# Designing a nanobody against a DUF2203 family protein

The surface this nanobody covers is one face of a helix, together with a nearby loop, on a DUF2203 family protein from Ignavibacteria. All structures and effects here are computed, drawn from comparisons of predicted interfaces rather than from measurements.

Target sequence: MNEIKNFTIEEANKTLPYVKNIVRDILVTGTISRDLSLDPAKSKQNSLQIEKLAERINSLIEELESIGCYYKDWSFNVGLVDFPAMIDGNKVLLCWRSDEDEVKYYHDYSSGYAGRKLILEELIHSKIL

Starting nanobody: QVQLVESGGGSVQAGGSLRLSCAASGSISSFKILAWFRQAPGKGREGVAVIYRGRIVFDAVKGRFTISQDNAKNTLYLQMNSLKPEDTAMYYCAARRVLGDPDTLGLEEGYDYWGQGTQVTVSS

Modelled complex:
């Protein structure tokens, strides 16, 4: 039985350099896989390589999960990672996109990325205390 | 290149049973996500059952349908019991090699490989 880790904003940002490295590798590997898959000649010729690339991506996703984070970008266009958290007693997801310098957004479980909100300083102080 | 081919559809009276099969041309054990979807006339394609880190059965068919795989035969199965007229649909198998978000396993956009479908018709 595995319990979901809840991050504070500070913990998420301390973890982010490690997450960034994993996501960079996911996006590089996913791009290679997509390029091989989209060219019919390359797809037929390189089917074993495509399988191995999928195994590598799965390993990287599992590494994120082992530290409590969830990779959310199925298309490998932009790396998207959720960190479970609590704000005002409510379960939320801190949300980081790979082109952002820090974790500064969150969304509830139902709204996803489209409903993300900036984490206000007032909320940060409330949770710390 | 992996091809998926469904079989086992047909007509059955309400309360009856059918077993669908999905034969794969490549190794089925290499997929992280295996699923059955269905599409009733005039409706969108919806997830029915998924194998992902265990068996997942969606609410409409919980207790009636069972998904399974046989890696030696390279085949995915859907056992359908206690069939109802609302189960009438074209049934598709689907697969994905890469892990996905558990919250979206019933959505067709995440799957890379699809069969052509097999018709199930349940008469009252």
């Amino acid at each position: 039985m595995n319990e979901i880790k809840n991050f504070t904003i500070e913990e998420a940002n301390k973890t982010l350099p490690y997450v960034k490295n994993i996501v960079r590798d996911i996006l590089v590997t996913g791009t290679i896989s997509r390029d091989l898959s989209l060219d019919p000649a390359k797809s037929k010729q390189n089917s074993l390589q495509i399988e191995k690339l999928a195994e590598r991506i799965n390993s990287l996703i599992e590494e994120l999960e082992s530290i409590g984070c969830y990779y959310k970008d199925w298309s490998f266009n932009v790396g998207l990672v959720d960190f479970p958290a609590m704000i005002d007693g409510n379960k939320v997801l801190l949300c980081w996109r790979s082109d952002e310098d820090e974790v500064k957004y969150y969304h509830d479980y139902s709204s996803g990325y489209a409903g993300r909100k900036l984490i206000l300083e007032e909320l940060i102080h409330s949770k710390i205390l | 290149q992996v091809q998926l081919v469904e079989s086992g559809g047909g007509s059955v009276q309400a309360g009856g049973s059918l077993r669908l099969s999905c034969a794969a041309s490549g190794s089925i054990s290499s997929f992280k996500i295996l699923a059955w979807f269905r599409q009733a006339p005039g409706k969108g394609r919806e997830g029915v059952a998924v194998i992902y880190r265990g068996r997942i059965v969606f609410d409409a068919v919980k207790g009636r349908f069972t998904i399974s795989q046989d890696n030696a035969k390279n085949t995915l199965y859907l056992q359908m019991n206690s069939l109802k007229p609302e189960d009438t649909a074209m049934y598709y198998c689907a697969a994905r090699r890469v892990l996905g978000d558990p919250d979206t396993l019933g959505l067709e956009e995440g799957y890379d490989y699809w069969g052509q479908g097999t018709q199930v018709t349940v008469s009252s």

Residues are numbered sequentially along each chain, not by an antibody scheme. The target's helix presents Glu51, Ala54, Ile57, Asn58, Ile61, Glu62 and Glu65, and its loop presents Trp74 and Phe76. Every substitution is in the binder, and each candidate is built from and compared with the reference, the best design so far.

1. What does L99F + G110D, both in CDR3, do to the starting design? It is predicted to strengthen binding and becomes the reference. Phe99 keeps leucine's packing against the target's Asn58, Ile61 and Glu62 and its backbone hydrogen bond to Asn58, while also reaching Trp74. A ring spanning helix and loop plausibly helps, though its effect is not isolated. Asp110 lacks glycine's faint contact with Trp74, and the binder's Asp101 loses a salt bridge to the target's Lys72.

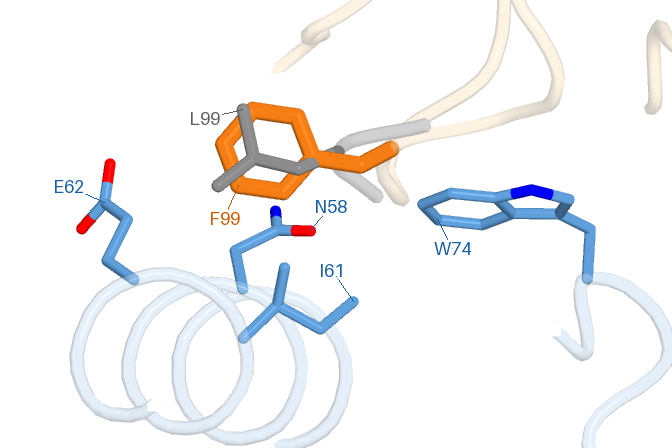
L99F beside the target's Asn58, Ile61, Glu62 and Trp74, with the old side chain gray, the new one orange and target residues blue. Throughout, dashed lines are the polar contacts of just the one model drawn; some don't hold up in repeat predictions, and the text doesn't count them.

2. How does R55K + I56T + R97H fare? Predicted binding is improved, and all three are carried forward. In CDR3, His97 gives up arginine's salt bridge to the target's Glu51 but still rests against Glu51 and Ala54, with a backbone hydrogen bond to Asn58. The two CDR2 positions make no lasting target contact. Elsewhere, the binder's Lys32 eases away from Asn58 and its Arg53 gains a salt bridge to Glu62, which may contribute.

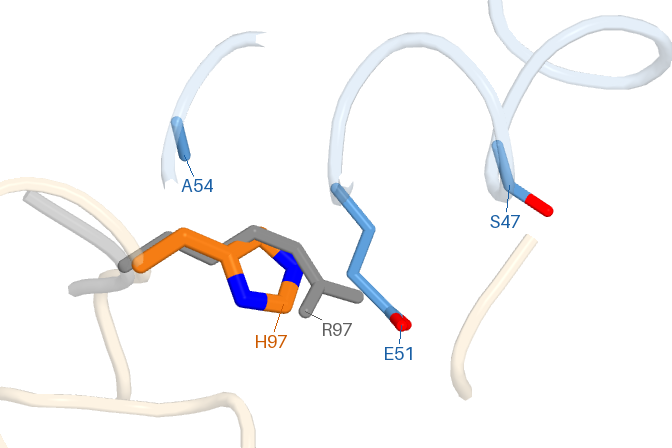
R97H with the target's Ser47, Glu51 and Ala54.

3. What follows from V98D + F99D + D101H in CDR3? Predicted binding is greatly reduced, and the binder has no reliable placement. In the reference, Val98 sits against the target's Ala54, Ile57 and Phe76, while Phe99 and Asp101 touch Trp74. Two new carboxylates probably suit this largely nonpolar patch poorly, especially with the target's Glu62 nearby.

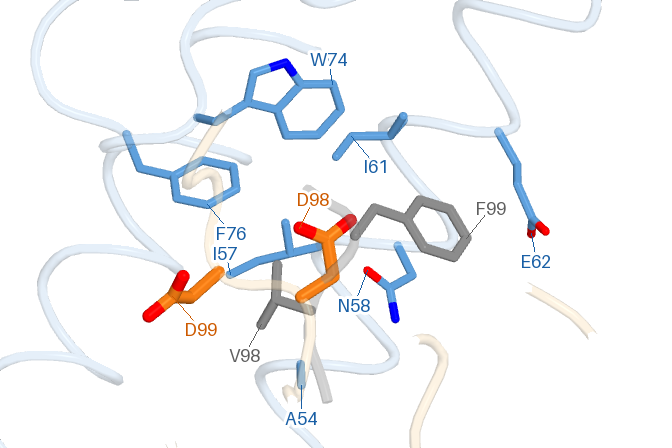
F99D and V98D laid onto the reference pose, with the target's Ala54, Ile57, Asn58, Ile61, Glu62, Trp74 and Phe76.

4. Where does Y52K + R53W + G100S stand? It comes out far behind in the prediction, with its position on the target uncertain. Arg53 in CDR2 pairs with the target's Glu62 and Glu65, salt bridges that tryptophan cannot form. That loss is a likely cause, although the binder's Tyr52 and Gly100, which both graze Trp74, change too.

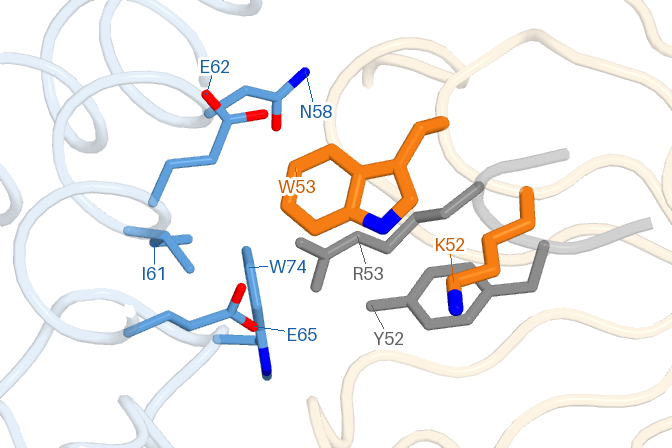
R53W and Y52K with the target's Asn58, Ile61, Glu62, Glu65 and Trp74.

5. What is the effect of H97R + G100Q in CDR3? The pair is predicted to weaken binding sharply. Arg97 keeps the contact with the target's Ala54 and the backbone bond to Asn58, but loses histidine's packing on Glu51. Gln100 leans on Trp74, which glycine only brushes. These small shifts do not explain so large a drop, though the loop may need glycine's backbone freedom.

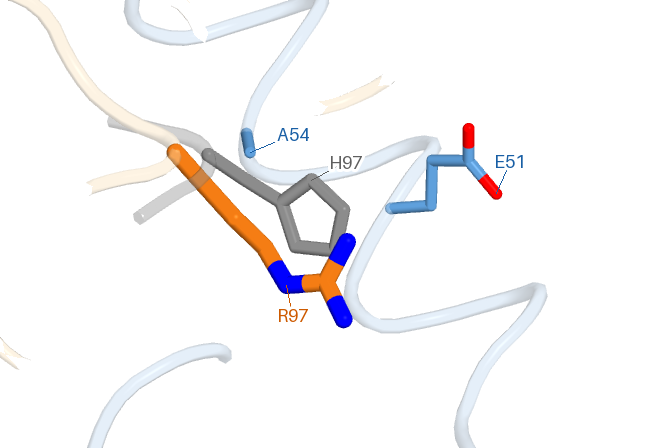
H97R with the target's Glu51 and Ala54.

6. How does I28L + K32R + H97L compare? Predicted binding is essentially unchanged, so the reference stays. Leu97 reproduces histidine's contacts with the target's Glu51, Ala54 and Asn58, suggesting that packing matters more here than polarity. In CDR1, residue 28 stays off the interface, Arg32 skims Asn58 as lysine does, and Ser30 loses its contact with Glu51.

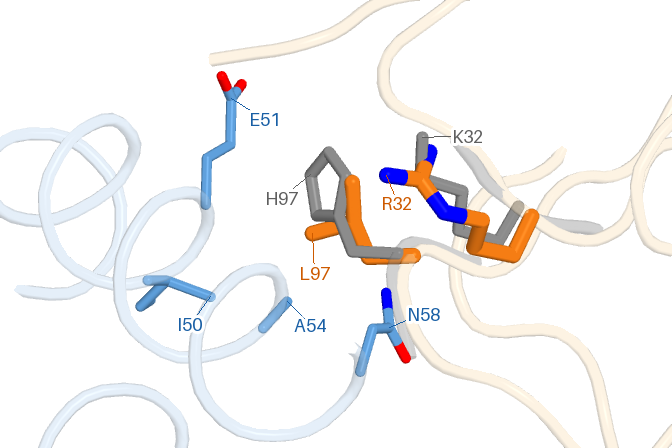
H97L and K32R with the target's Ile50, Glu51, Ala54 and Asn58.

7. What happens with S30G + R53Y + V98S? This set is predicted to be very harmful, and no dependable binding arrangement emerges. Glycine removes the side chain that meets the target's Glu51, tyrosine lacks the charge to pair with Glu62 and Glu65, and serine offers little nonpolar surface to Ala54, Ile57 and Phe76. Any of these could be responsible.

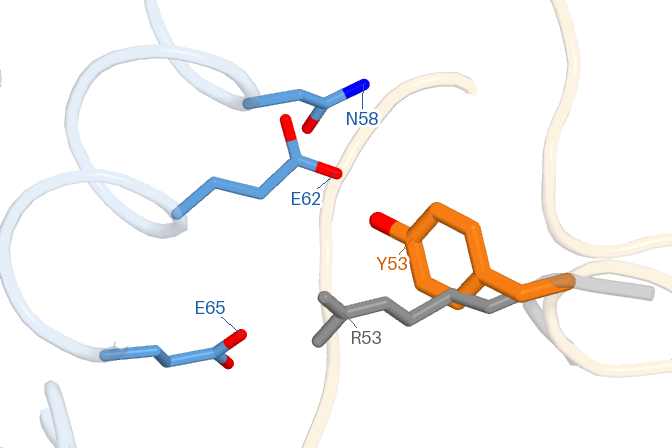
R53Y laid onto the reference pose, with the target's Asn58, Glu62 and Glu65.

8. How does F99V + G100Y turn out? It falls far behind in the prediction, which cannot place the binder with confidence. Valine is probably too short to span the target's Ile61 and Trp74 as Phe99 does. Tyrosine also adds a large ring where Gly100 only just meets Trp74, and may crowd the loop.

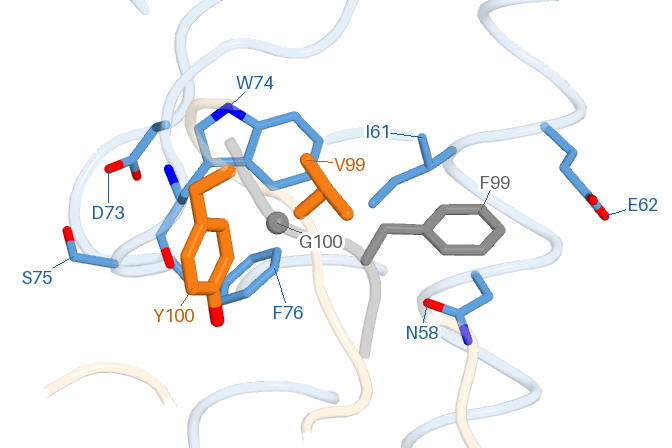
F99V and G100Y laid onto the reference pose, with the target's Asn58, Ile61, Glu62, Asp73, Trp74, Ser75 and Phe76.

9. What does I33R + V57Q + D110A, one substitution in each CDR, bring? The candidate comes out ahead in the prediction and becomes the reference. None of these binder positions holds a persistent target contact in either design, so contacts do not explain the gain. The added positive charge might suit the acidic helix, but that is conjecture.

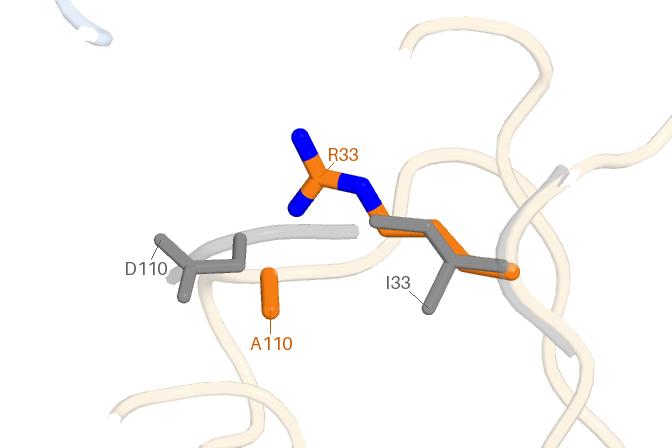
I33R and D110A, with no target residue close enough to draw.

10. What comes of K32P + G100D? Predicted binding is much reduced, and the docking is left unresolved. The binder's Lys32 and Gly100 make only glancing contacts, with the target's Asn58 and Trp74 respectively. The cause may therefore lie in loop shape, since proline constrains the CDR1 backbone and aspartate is less flexible than glycine in CDR3.

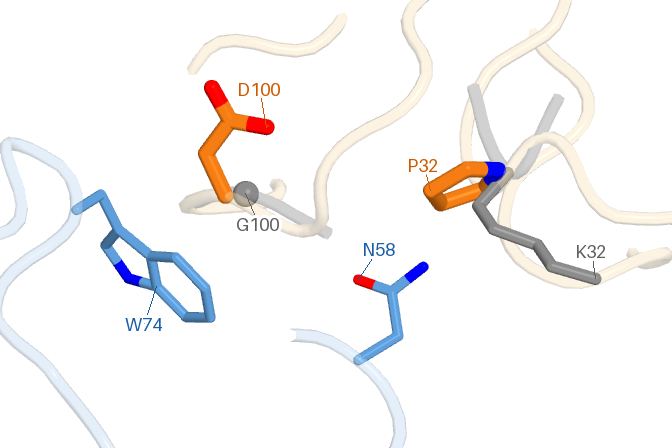
G100D and K32P laid onto the reference pose, with the target's Asn58 and Trp74.

11. How does R33T + F99Y perform? It is predicted to weaken binding substantially. Tyr99 retains phenylalanine's contacts and adds a hydrogen bond to the target's Glu62, but the binder shifts and its Arg53 loses the salt bridge to that same glutamate. The hydroxyl may compete with the arginine. Residue 33 remains off the interface, although an indirect effect is possible.

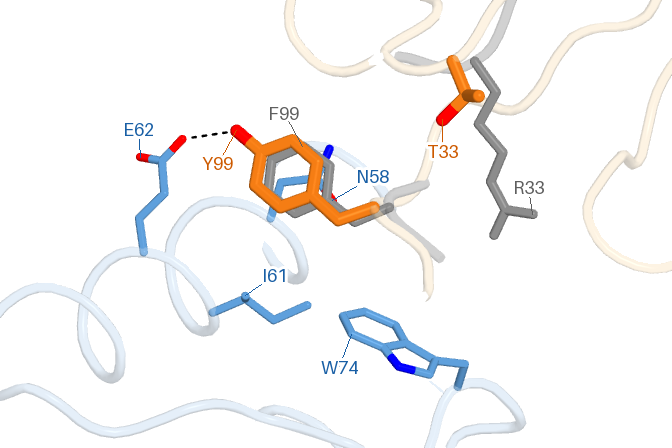
F99Y and R33T with the target's Asn58, Ile61, Glu62 and Trp74.

12. What does V98Q + F99Y do? The combination is predicted to be strongly harmful, and the binder docks differently. Residue 98 leaves the target's Ile57 and Phe76 to lie against Asn58 and Glu62, hydrogen bonding to Asn58. Tyr99 moves to Glu65, with packing and a backbone hydrogen bond. The new polar contacts apparently cannot make up for the abandoned hydrophobic patch.

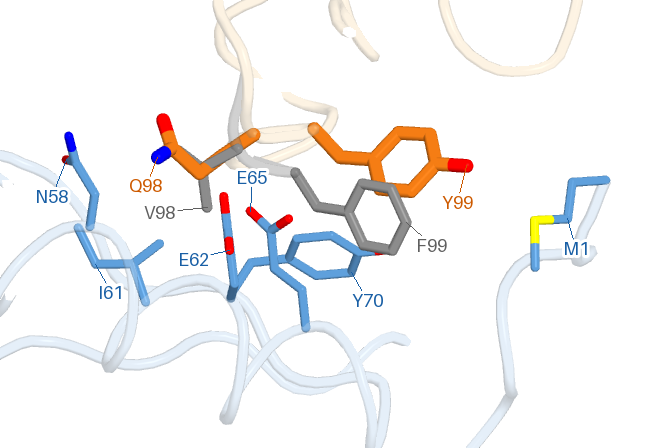
F99Y and V98Q, with the old binder laid onto the new pose and the target's Met1, Asn58, Ile61, Glu62, Glu65 and Tyr70 drawn.

13. Where does F58N + H97R + F99Y land? It comes out behind in the prediction. The binder's residue 58, in CDR2, has no regular target contact in either form. Arg97 adds a salt bridge to the target's Glu51, Lys32 settles against the target's Asn58, and Tyr99 hydrogen bonds to Glu62. Yet Arg53 again loses Glu62, supporting the idea that tyrosine displaces a more valuable partner.

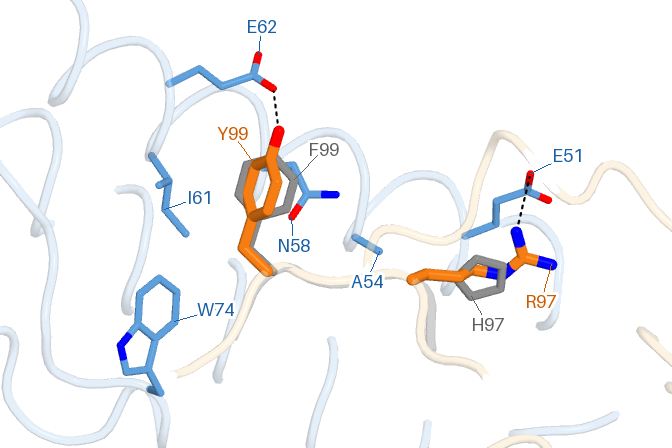
F99Y and H97R with the target's Glu51, Ala54, Asn58, Ile61, Glu62 and Trp74.

14. What results from S30K + H97Y + G100F? Predicted binding is severely reduced, with no trustworthy model of the complex. In the reference, the binder's Ser30 hydrogen bonds to the target's Glu51, His97 lies against Glu51 and Ala54, and Gly100 is just within reach of Trp74. All three replacements are bulkier, so crowding is plausible despite lysine's complementary charge.

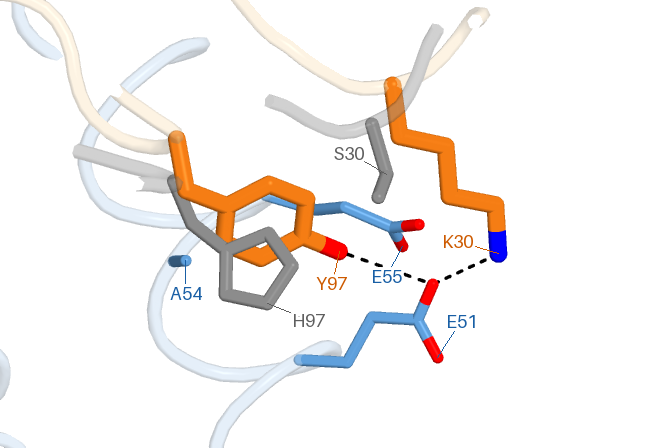
H97Y and S30K with the target's Glu51, Ala54 and Glu55.

15. How does R53K + F99M + G100D fare? It ends up far behind in the prediction and finds no convincing position on the target. Lysine keeps the charge but may not bridge the target's Glu62 and Glu65 as arginine's broad guanidinium does. Methionine removes the ring that touches Ile61 and Trp74, and aspartate replaces the flexible Gly100. Their effects cannot be separated.

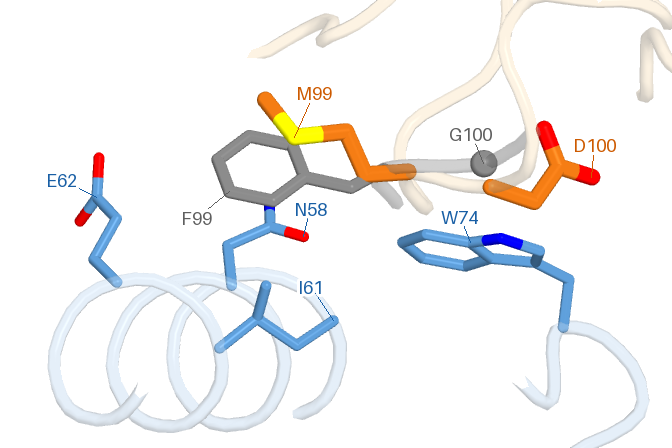
F99M and G100D laid onto the reference pose, with the target's Asn58, Ile61, Glu62 and Trp74.

The best design overall is candidate 9, which comes out far ahead of the start in the prediction and has a confidently modelled interface. Relative to the start, it carries I33R + R55K + I56T + V57Q + R97H + L99F + G110A.

Final nanobody: QVQLVESGGGSVQAGGSLRLSCAASGSISSFKRLAWFRQAPGKGREGVAVIYRGKTQFDAVKGRFTISQDNAKNTLYLQMNSLKPEDTAMYYCAARHVFGDPDTLGLEEAYDYWGQGTQVTVSS

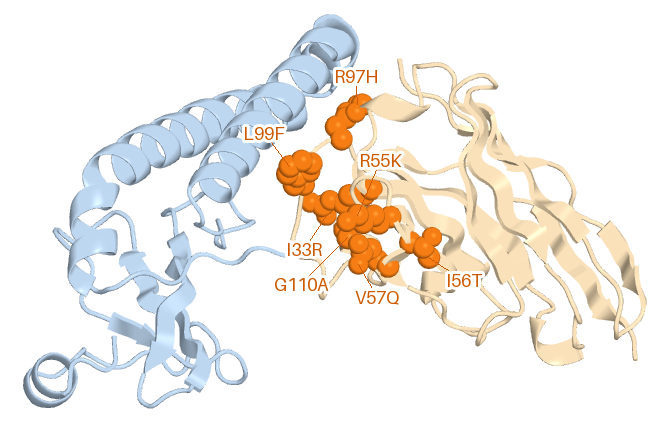
The whole final complex, with the target pale blue, the binder pale orange and side chains that differ from the start as orange spheres.

For this target, the predictions favor a nonpolar CDR3 centre flanked by polar contacts. The binder's Val98 covers the target's Ile57 and Phe76, Phe99 spans Ile61 and Trp74, and Asp101 also rests on Trp74. The backbones of binder residues 97 and 99 hydrogen bond to the target's Asn58. On one side, Arg53 pairs with the target's Glu62 and Glu65. On the other, Ser30 hydrogen bonds to Glu51, while position 97 needs a medium-sized side chain, histidine or apparently leucine, against Glu51 and Ala54.

The predictions argue against polar or charged residues at binder position 98, against tyrosine, aspartate or smaller nonpolar residues at 99, and against replacing Arg53 or Gly100. Because substitutions always come in groups, these are patterns across candidates rather than isolated effects. An extra hydrogen bond or salt bridge does not appear worth disturbing the contacts already in place.